The starting design is an antibody Fv set against a DUF1292 domain-containing protein from Clostridiaceae.

Target sequence: MKDKIYSFRNENGDLLSYIVKEQLSVNSNDYIIMTPEKNKSKIEVYKYNYDEDNEALELVDDEKTIKMLKTISKVM

Starting design: VH: EVQLQQSGAELVKPGASVKLSCKASGYTITDLFIHWVKQRPGQGLEWIGLIFPDNGFQYYNEKFKTRATLTVDKSSSTAYMQLSSLTSEDSAVYYCARNDLWDDYLYMDVWGTGTTVTVSS VL: QIVLTQSPALMAASPGEKVTITCSVSSSIDSNGLHWYQQKSETSPKPWIYGTSNFASGVPIRFSGSGSGTSYSLTISSLEAEDAATYYCQQSQSAVRTFGGGTKLEIK

Folding the sequences together gives this model.
């Protein structure tokens, strides 16, 4: 399966690219697990915000939520 | 000491439902996943599903999804599995088991005592 | 679902012999997600080896685990009578946990 890339630009116009590793739903929340292209050893978890366009992702930094997702994730 | 104490043996008729209990002691159940596992006589282990008591999240093996319901009562630290529409194929020992949310290996480190369910023919 | 295939399904060995039980996984998994359980007659399974090579509490040093990717094993360096049991491998890589079919180990 081809890697899916999620990209956006910061305030300086720099392109930031992430490799999408997994999408998970827990109750009414949707999560996307990604790794930066520039640092593939790092795994980041984002929560999808339904009230905004496809680029409205919120970083998840709540440790208990991350551990809960790890229990059902195949990539974490 | 963490223990998972399961309810006693059940003798039930085909088509009925059974609700099995699994009481955790020695730990707060909200930092645990509770798993349910089936073992038919002379056969191996089959995973039914899990529940995360803290937020009620449940995840099921598709084989059991339409007939099994996992619940928890946080105040009594007791997890439950209800299995409906029983047939002779459901005669088995049912185990609950846990994994600690904070342990990254995610193995079932404590197993319950098992409940034998016999579906009379 | 990830399928775990254990070999052999049944074996007998004499005290003192080296025993190796294998677990083949249908797709590659992280070795941290492969676990072994010991089950004796009429009792609950017990955690035995977790994350491929780590000992659960009380496991004798004659046991060891190894493997990666799709191929894993449990080894008993010098069999003792108390080791007679059924051993199951299990994966936690996917949300749907699966077990191997078990290896029943008997003492000659």
């Amino acid at each position: 399966m081809k890697d899916k890339i999620y990209s956006f630009r910061n305030e300086n116009g720099d392109l930031l690219s992430y490799i999408v590793k997994e999408q998970l739903s827990v109750n009414s929340n949707d999560y996307i697990i990604m790794t930066p292209e520039k640092n593939k050893s790092k795994i980041e978890v984002y929560k999808y915000n339904y009230d905004e366009d496809n680029e409205a992702l919120e970083l998840v930094d709540d440790e208990k939520t991350i551990k809960m997702l790890k229990t059902i994730s195949k990539v974490m | 000491e963490v223990q998972l104490q399961q309810s006693g043996a059940e003798l039930v008729k085909p088509g009925a439902s059974v609700k099995l209990s699994c009481k955790a002691s020695g730990y707060t159940i909200t930092d645990l996943f509770i798993h349910w596992v089936k073992q038919r006589p002379g056969q191996g282990l089959e995973w039914i599903g899990l529940i995360f008591p803290d937020n009620g999240f449940q995840y099921y093996n598709e084989k059991f999804k339409t007939r099994a319901t996992l619940t928890v009562d946080k105040s009594s630290s007791t997890a439950y599995m209800q299995l409906s529409s029983l047939t002779s194929e459901d005669s088995a020992v049912y185990y609950c088991a846990r994994n600690d949310l904070w342990d990254d290996y995610l193995y079932m480190d404590v197993w319950g005592t098992g409940t034998t369910v016999t579906v009379s023919s | 679902q990830i399928v775990l295939t254990q070999s052999p399904a049944l074996m007998a060995a004499s005290p003192g012999e080296k025993v190796t039980i294998t677990c083949s996984v249908s797709s590659s998994i992280d070795s941290n997600g492969l676990h072994w359980y010991q089950q004796k007659s009429e009792t609950s399974p017990k955690p035995w080896i977790y994350g491929t090579s780590n000992f659960a509490s009380g496991v004798p040093i004659r046991f060891s685990g190894s493997g990666s990717g799709t191929s894993y094993s449990l080894t008993i360096s010098s069999l003792e009578a108390e080791d007679a049991a059924t051993y199951y491998c299990q994966q936690s890589q996917s949300a749907v946990r699966t077990f191997g079919g078990g290896t029943k180990l008997e003492i000659k």

Numbering runs sequentially along each chain, and binder residues are marked VH or VL. Every structure and change in binding described here comes from computation, not laboratory measurement.

The Fv sits mainly on a helix spanning target E63 to I72. VH F33, F52, F57, L101 and L106, together with VL A95, cover a largely nonpolar patch around target M68, T71 and I72, while VH W102 lies against target E63, K64 and K67. VH D31, D54 and D104 form salt bridges with the helix's lysines, and VH N55, VL Q93 and VL R97 add hydrogen bonds. Each round alters the best design so far, called the template.

## Round 1: VH F52S

Computationally, the binder carrying VH F52S binds very unfavorably compared with the template. The phenylalanine in CDR-H2 rests against target M68, a good pairing of aromatic ring and flexible, sulfur-containing side chain. Serine yields no reliable pose, probably because it is too small and polar to cover the methionine.

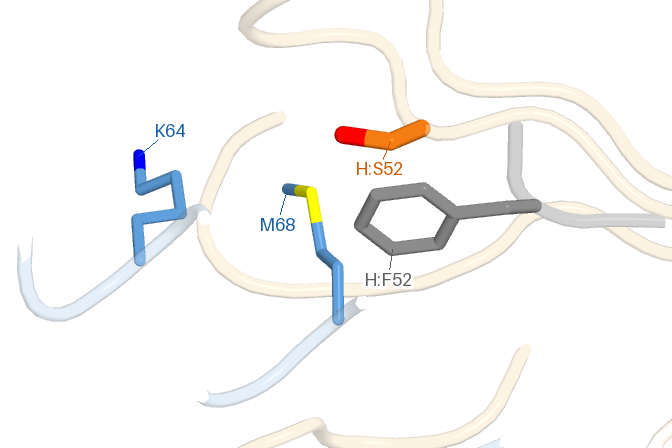
VH F52S near target K64 and M68, with the old side chain gray, the new one orange and target residues blue. Only one of the repeated predictions is pictured each time, with dashes for its possible hydrogen bonds; the text counts only contacts that most of the models share.

## Round 2: VH F52V

In terms of binding the target, VH F52V is predicted to make the binder far inferior to the template. Valine keeps the position nonpolar, yet the complex again cannot be placed with confidence. Hydrophobicity alone seems insufficient: covering target M68 likely takes the ring's reach and breadth.

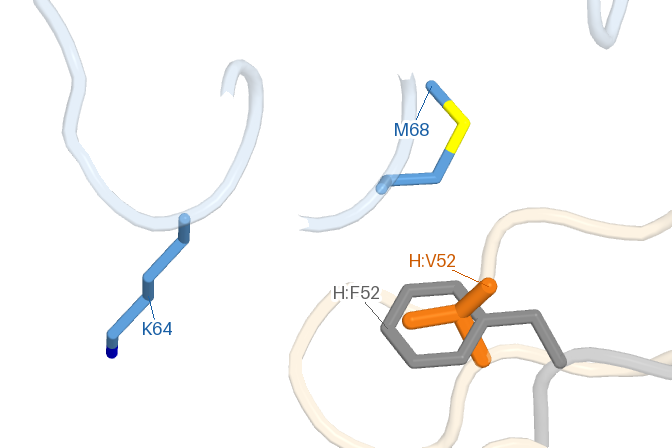
VH F52V beside target K64 and M68.

## Round 3: VH D104P

Following VH D104P, the modelled complex is much less stable. This CDR-H3 aspartate pairs with target K67 and K70, and the variant has no dependable pose. Proline removes the charge and restricts the backbone, so either lost attraction or a distorted loop could be responsible.

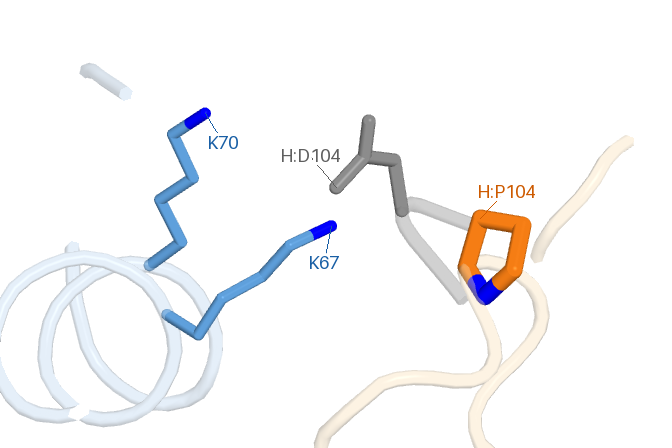
VH D104P with target K67 and K70.

## Round 4: VH L106V + VL S94E

In comparison to the template, the binder carrying VH L106V + VL S94E shows a predicted gain in affinity. In CDR-H3, leucine touched target K70 and T71, whereas the shorter valine touches only T71. In CDR-L3, serine had no consistent partner, but glutamate lies against target K74, a plausible place for negative charge, though no salt bridge appears.

Elsewhere, VH T30 gains a backbone hydrogen bond with target K64, and VH D104 trades its salt bridge to target K70 for a backbone hydrogen bond. Neither change can be credited alone, and both enter the template.

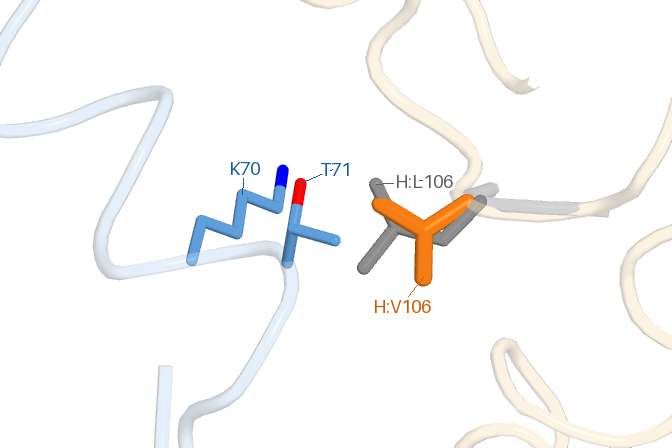
VH L106V next to target K70 and T71.

## Round 5: VH N55E + VH F57V

The VH N55E + VH F57V variant is expected to bind less tightly than the template. Glutamate preserves the asparagine's backbone hydrogen bond with target N27. The phenylalanine spanned target V26 and I72, but valine reaches only I72. VH Y59 now also meets that isoleucine, while VH T30 loses its bond to target K64. Reduced nonpolar coverage is a reasonable explanation, although the new charge may contribute.

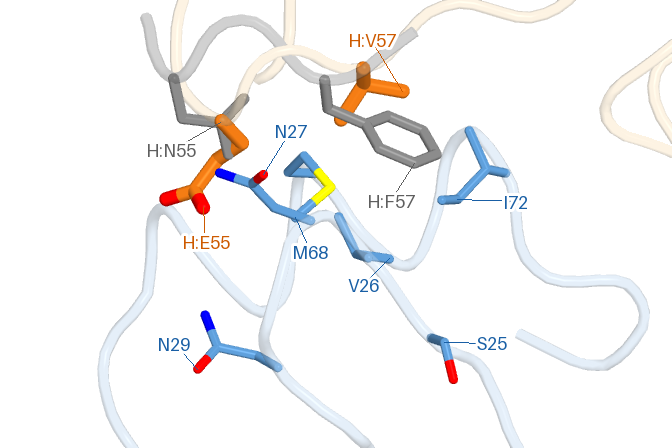
VH N55E + VH F57V near target V26, N27, M68 and I72.

## Round 6: VH I29F

Owing to VH I29F, the complex is predicted to weaken sharply. This CDR-H1 isoleucine has no lasting contact with the target, and the variant has no trustworthy pose, so contacts do not explain the loss. Perhaps the larger ring disturbs the loop that presents VH T30 and D31 to target K64.

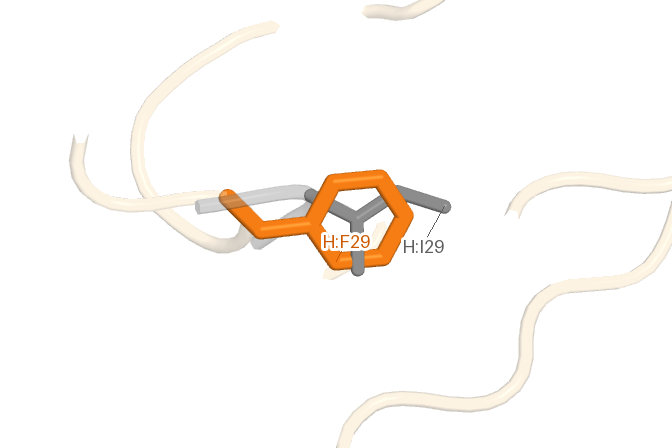
VH I29F, with no target residue close enough to draw.

## Round 7: VH G56H + VL A95W

Computationally, the binder carrying VH G56H + VL A95W compares very poorly with the template. The CDR-H2 glycine only grazes target N27, and the CDR-L3 alanine sits against target I72. With both enlarged, no convincing arrangement emerges. Tryptophan may crowd the isoleucine, or histidine may strain a turn that needs glycine's flexibility.

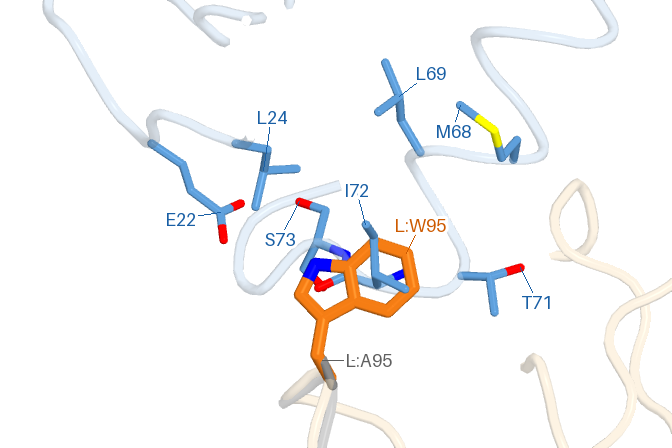
VL A95W laid onto the earlier design's pose, near target residues including L69, T71, I72 and S73.

## Round 8: VH L32I

For binding the target, VH L32I is predicted to make the binder superior to the template. Neither side chain makes a steady target contact, so the interface offers no direct explanation. Isoleucine branches closer to the backbone and may subtly adjust CDR-H1 between two contacting residues, VH D31 and F33. The change is carried forward.

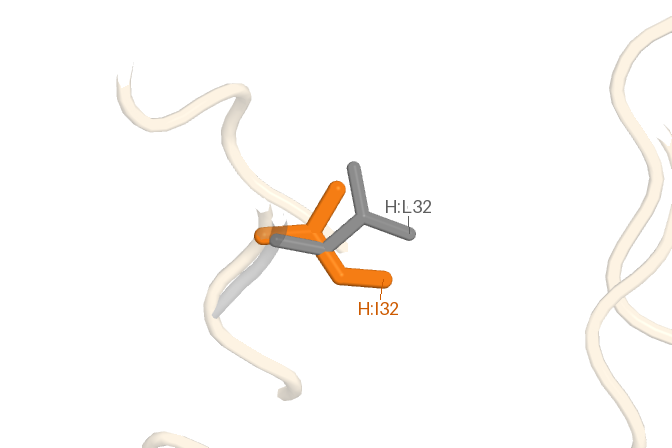
VH L32I, with no target residue near enough to show.

## Round 9: VH W102Y

Following VH W102Y, the modelled complex is about equally stable. Tryptophan lies along target E63, K64 and K67, and tyrosine keeps E63 and K67 while giving up K64. Either ring can rest on the carbon stretches of these long charged side chains, which may explain the tolerance. The template keeps tryptophan.

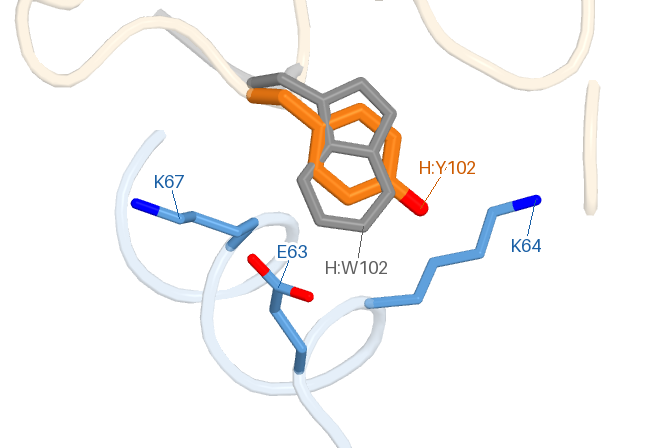
VH W102Y against target E63, K64 and K67.

## Round 10: VH D31N + VH L101F

Relative to the template, the binder carrying VH D31N + VH L101F shows a large predicted loss of affinity. The aspartate forms a salt bridge with target K64, and the CDR-H3 leucine nestles among target K64, K67 and M68. The variant's placement is uncertain. Asparagine cannot supply the charge and phenylalanine may be too bulky, but their effects cannot be separated.

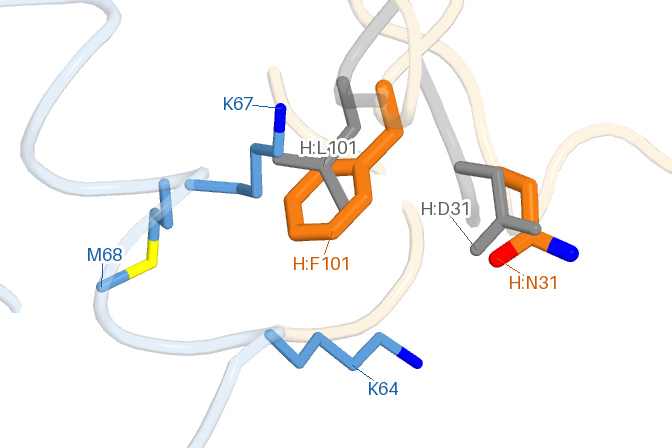
VH D31N + VH L101F around target K64, K67 and M68.

## Round 11: VH F33R + VH L101T

The VH F33R + VH L101T variant is expected to bind far less tightly than the template. The CDR-H1 phenylalanine covers target M68 and T71, and the leucine also meets M68. No reliable pose survives their replacement. Both changes make the methionine's surroundings more polar, and arginine brings positive charge toward a lysine-rich helix, so either could be costly.

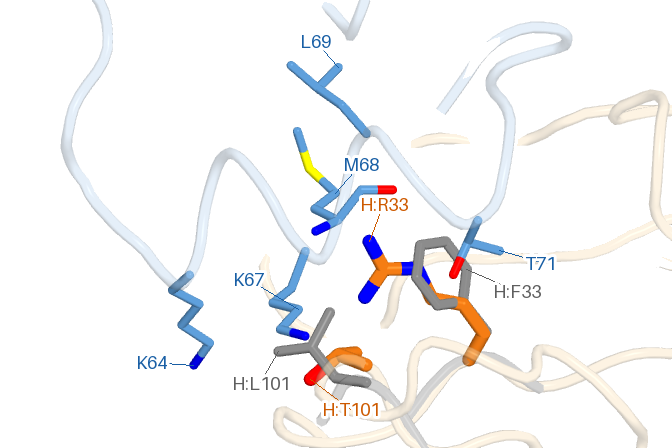
VH F33R + VH L101T laid onto the earlier design's pose, near target K64, K67, M68, L69 and T71.

## Round 12: VH D54Q + VH N55S

Owing to VH D54Q + VH N55S, the complex weakens greatly in the prediction. In the template these CDR-H2 neighbors provide a salt bridge to target K64 and a backbone hydrogen bond with target N27. The variant settles into no clear pose. As in round 10, an acidic partner of target K64 is neutralized, which suggests that charge matters, though each time a second change clouds the reading.

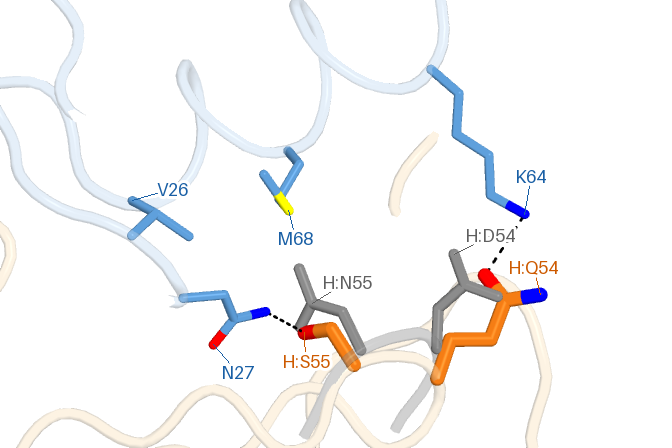
VH D54Q + VH N55S near target V26, N27, K64 and M68.

## Round 13: VH Q58T + VH L101I

Computationally, the binder carrying VH Q58T + VH L101I binds favorably compared with the template. VH position 58, in CDR-H2, has no regular target contact before or after. Isoleucine retains the leucine's contacts with target K64, K67 and M68, and VH F33 now also reaches target I72. A similarly sized but differently branched side chain may let the surfaces fit more closely, though threonine could help indirectly. Both changes join the template.

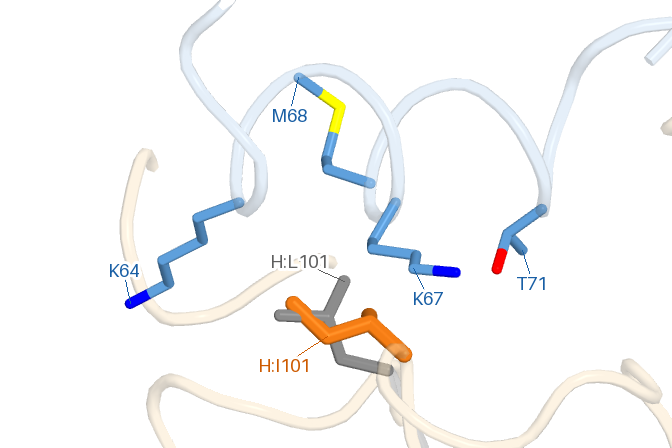
VH L101I among target K64, K67, M68 and T71.

## Round 14: VH N55K + VL A95Y

As a partner for the target, the binder with VH N55K + VL A95Y is predicted to be far inferior to the template. Lysine gives up the asparagine's bond with target N27, instead forming a salt bridge with target D62 and lying against target K64, T65 and M68. Tyrosine touches target I72 as alanine did, and VH F57 gains target M68.

These added contacts do not explain the loss. The lysine may sit uneasily beside target K64, or the tyrosine may wedge the surfaces out of their preferred fit.

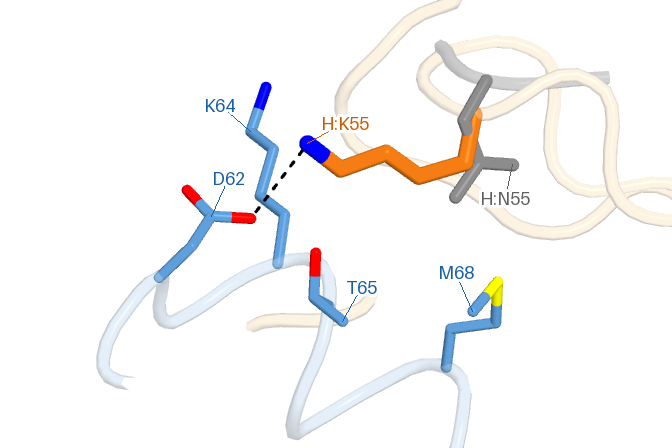
VH N55K near target D62, K64, T65 and M68, with the old binder laid onto the new pose.

## Round 15: VH F52S + VL A95G

Following VH F52S + VL A95G, the modelled complex is much less stable. Serine only brushes target M68, which the phenylalanine covered. Glycine replaces alanine's nonpolar contact with target I72 by a hydrogen bond between the backbones. VH Y59 picks up target I72, but VH F33 loses it, and the hydrogen bonds from VH N55 to target N27 and VH N99 to target T71 disappear. Given round 1, the serine is a likely cause, and glycine does not rescue it.

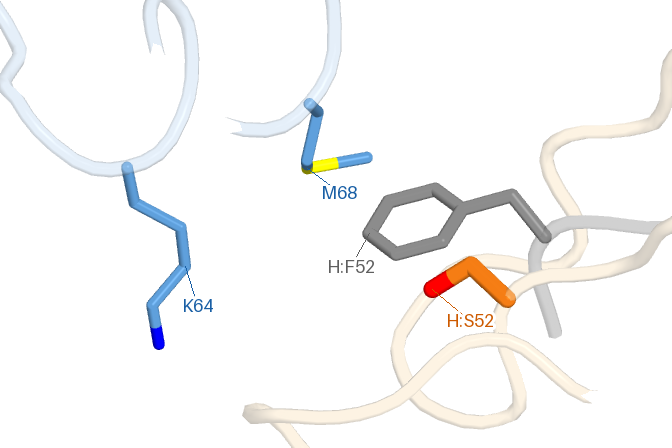
VH F52S alongside target K64 and M68.

## What this target wants

The best design is the template from round 13, carrying VH L32I + VH Q58T + VH L101I + VH L106V + VL S94E. It is predicted to bind far better than the start, with moderate confidence in its modelled interface.

Final design: VH: EVQLQQSGAELVKPGASVKLSCKASGYTITDIFIHWVKQRPGQGLEWIGLIFPDNGFTYYNEKFKTRATLTVDKSSSTAYMQLSSLTSEDSAVYYCARNDIWDDYVYMDVWGTGTTVTVSS VL: QIVLTQSPALMAASPGEKVTITCSVSSSIDSNGLHWYQQKSETSPKPWIYGTSNFASGVPIRFSGSGSGTSYSLTISSLEAEDAATYYCQQSQEAVRTFGGGTKLEIK

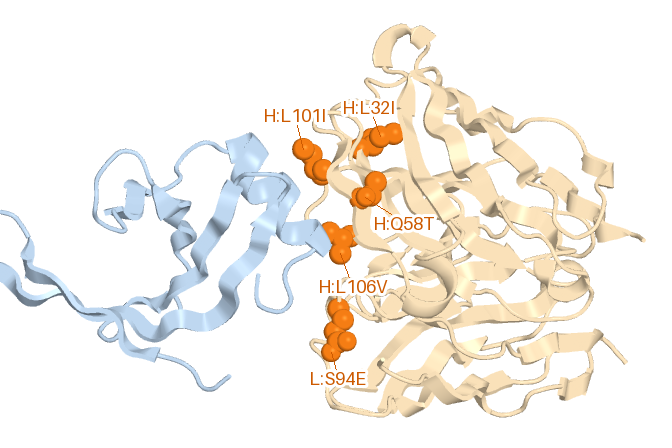
The whole final complex, with the target pale blue, the binder pale orange and side chains that differ from the start as orange spheres.

The predictions favor a nonpolar core over target M68, T71 and I72. The clearest case is the phenylalanine at VH 52, with the rings at VH 33 and 57 supported only by paired changes. Beside them, the best design uses compact aliphatic residues: isoleucine at VH 101, valine at VH 106 and alanine at VL 95. Either tryptophan or tyrosine serves at VH 102.

Around that core, the predictions favor keeping aspartates at VH 31, 54 and 104, facing the target's lysines. The hydrogen bonds from VH N55 to target N27, VH N99 and VL R97 to target T71, and VL Q93 to target K74 complete the rim.

They argue against shrinking VH F52, putting proline at VH 104 or placing phenylalanine at VH 29. Less certainly, they disfavor large rings at VL 95 or VH 101, and new positive charge near the helix. Positions without direct contacts still deserve care, since even the modest swap to isoleucine at VH 32 improves predicted binding.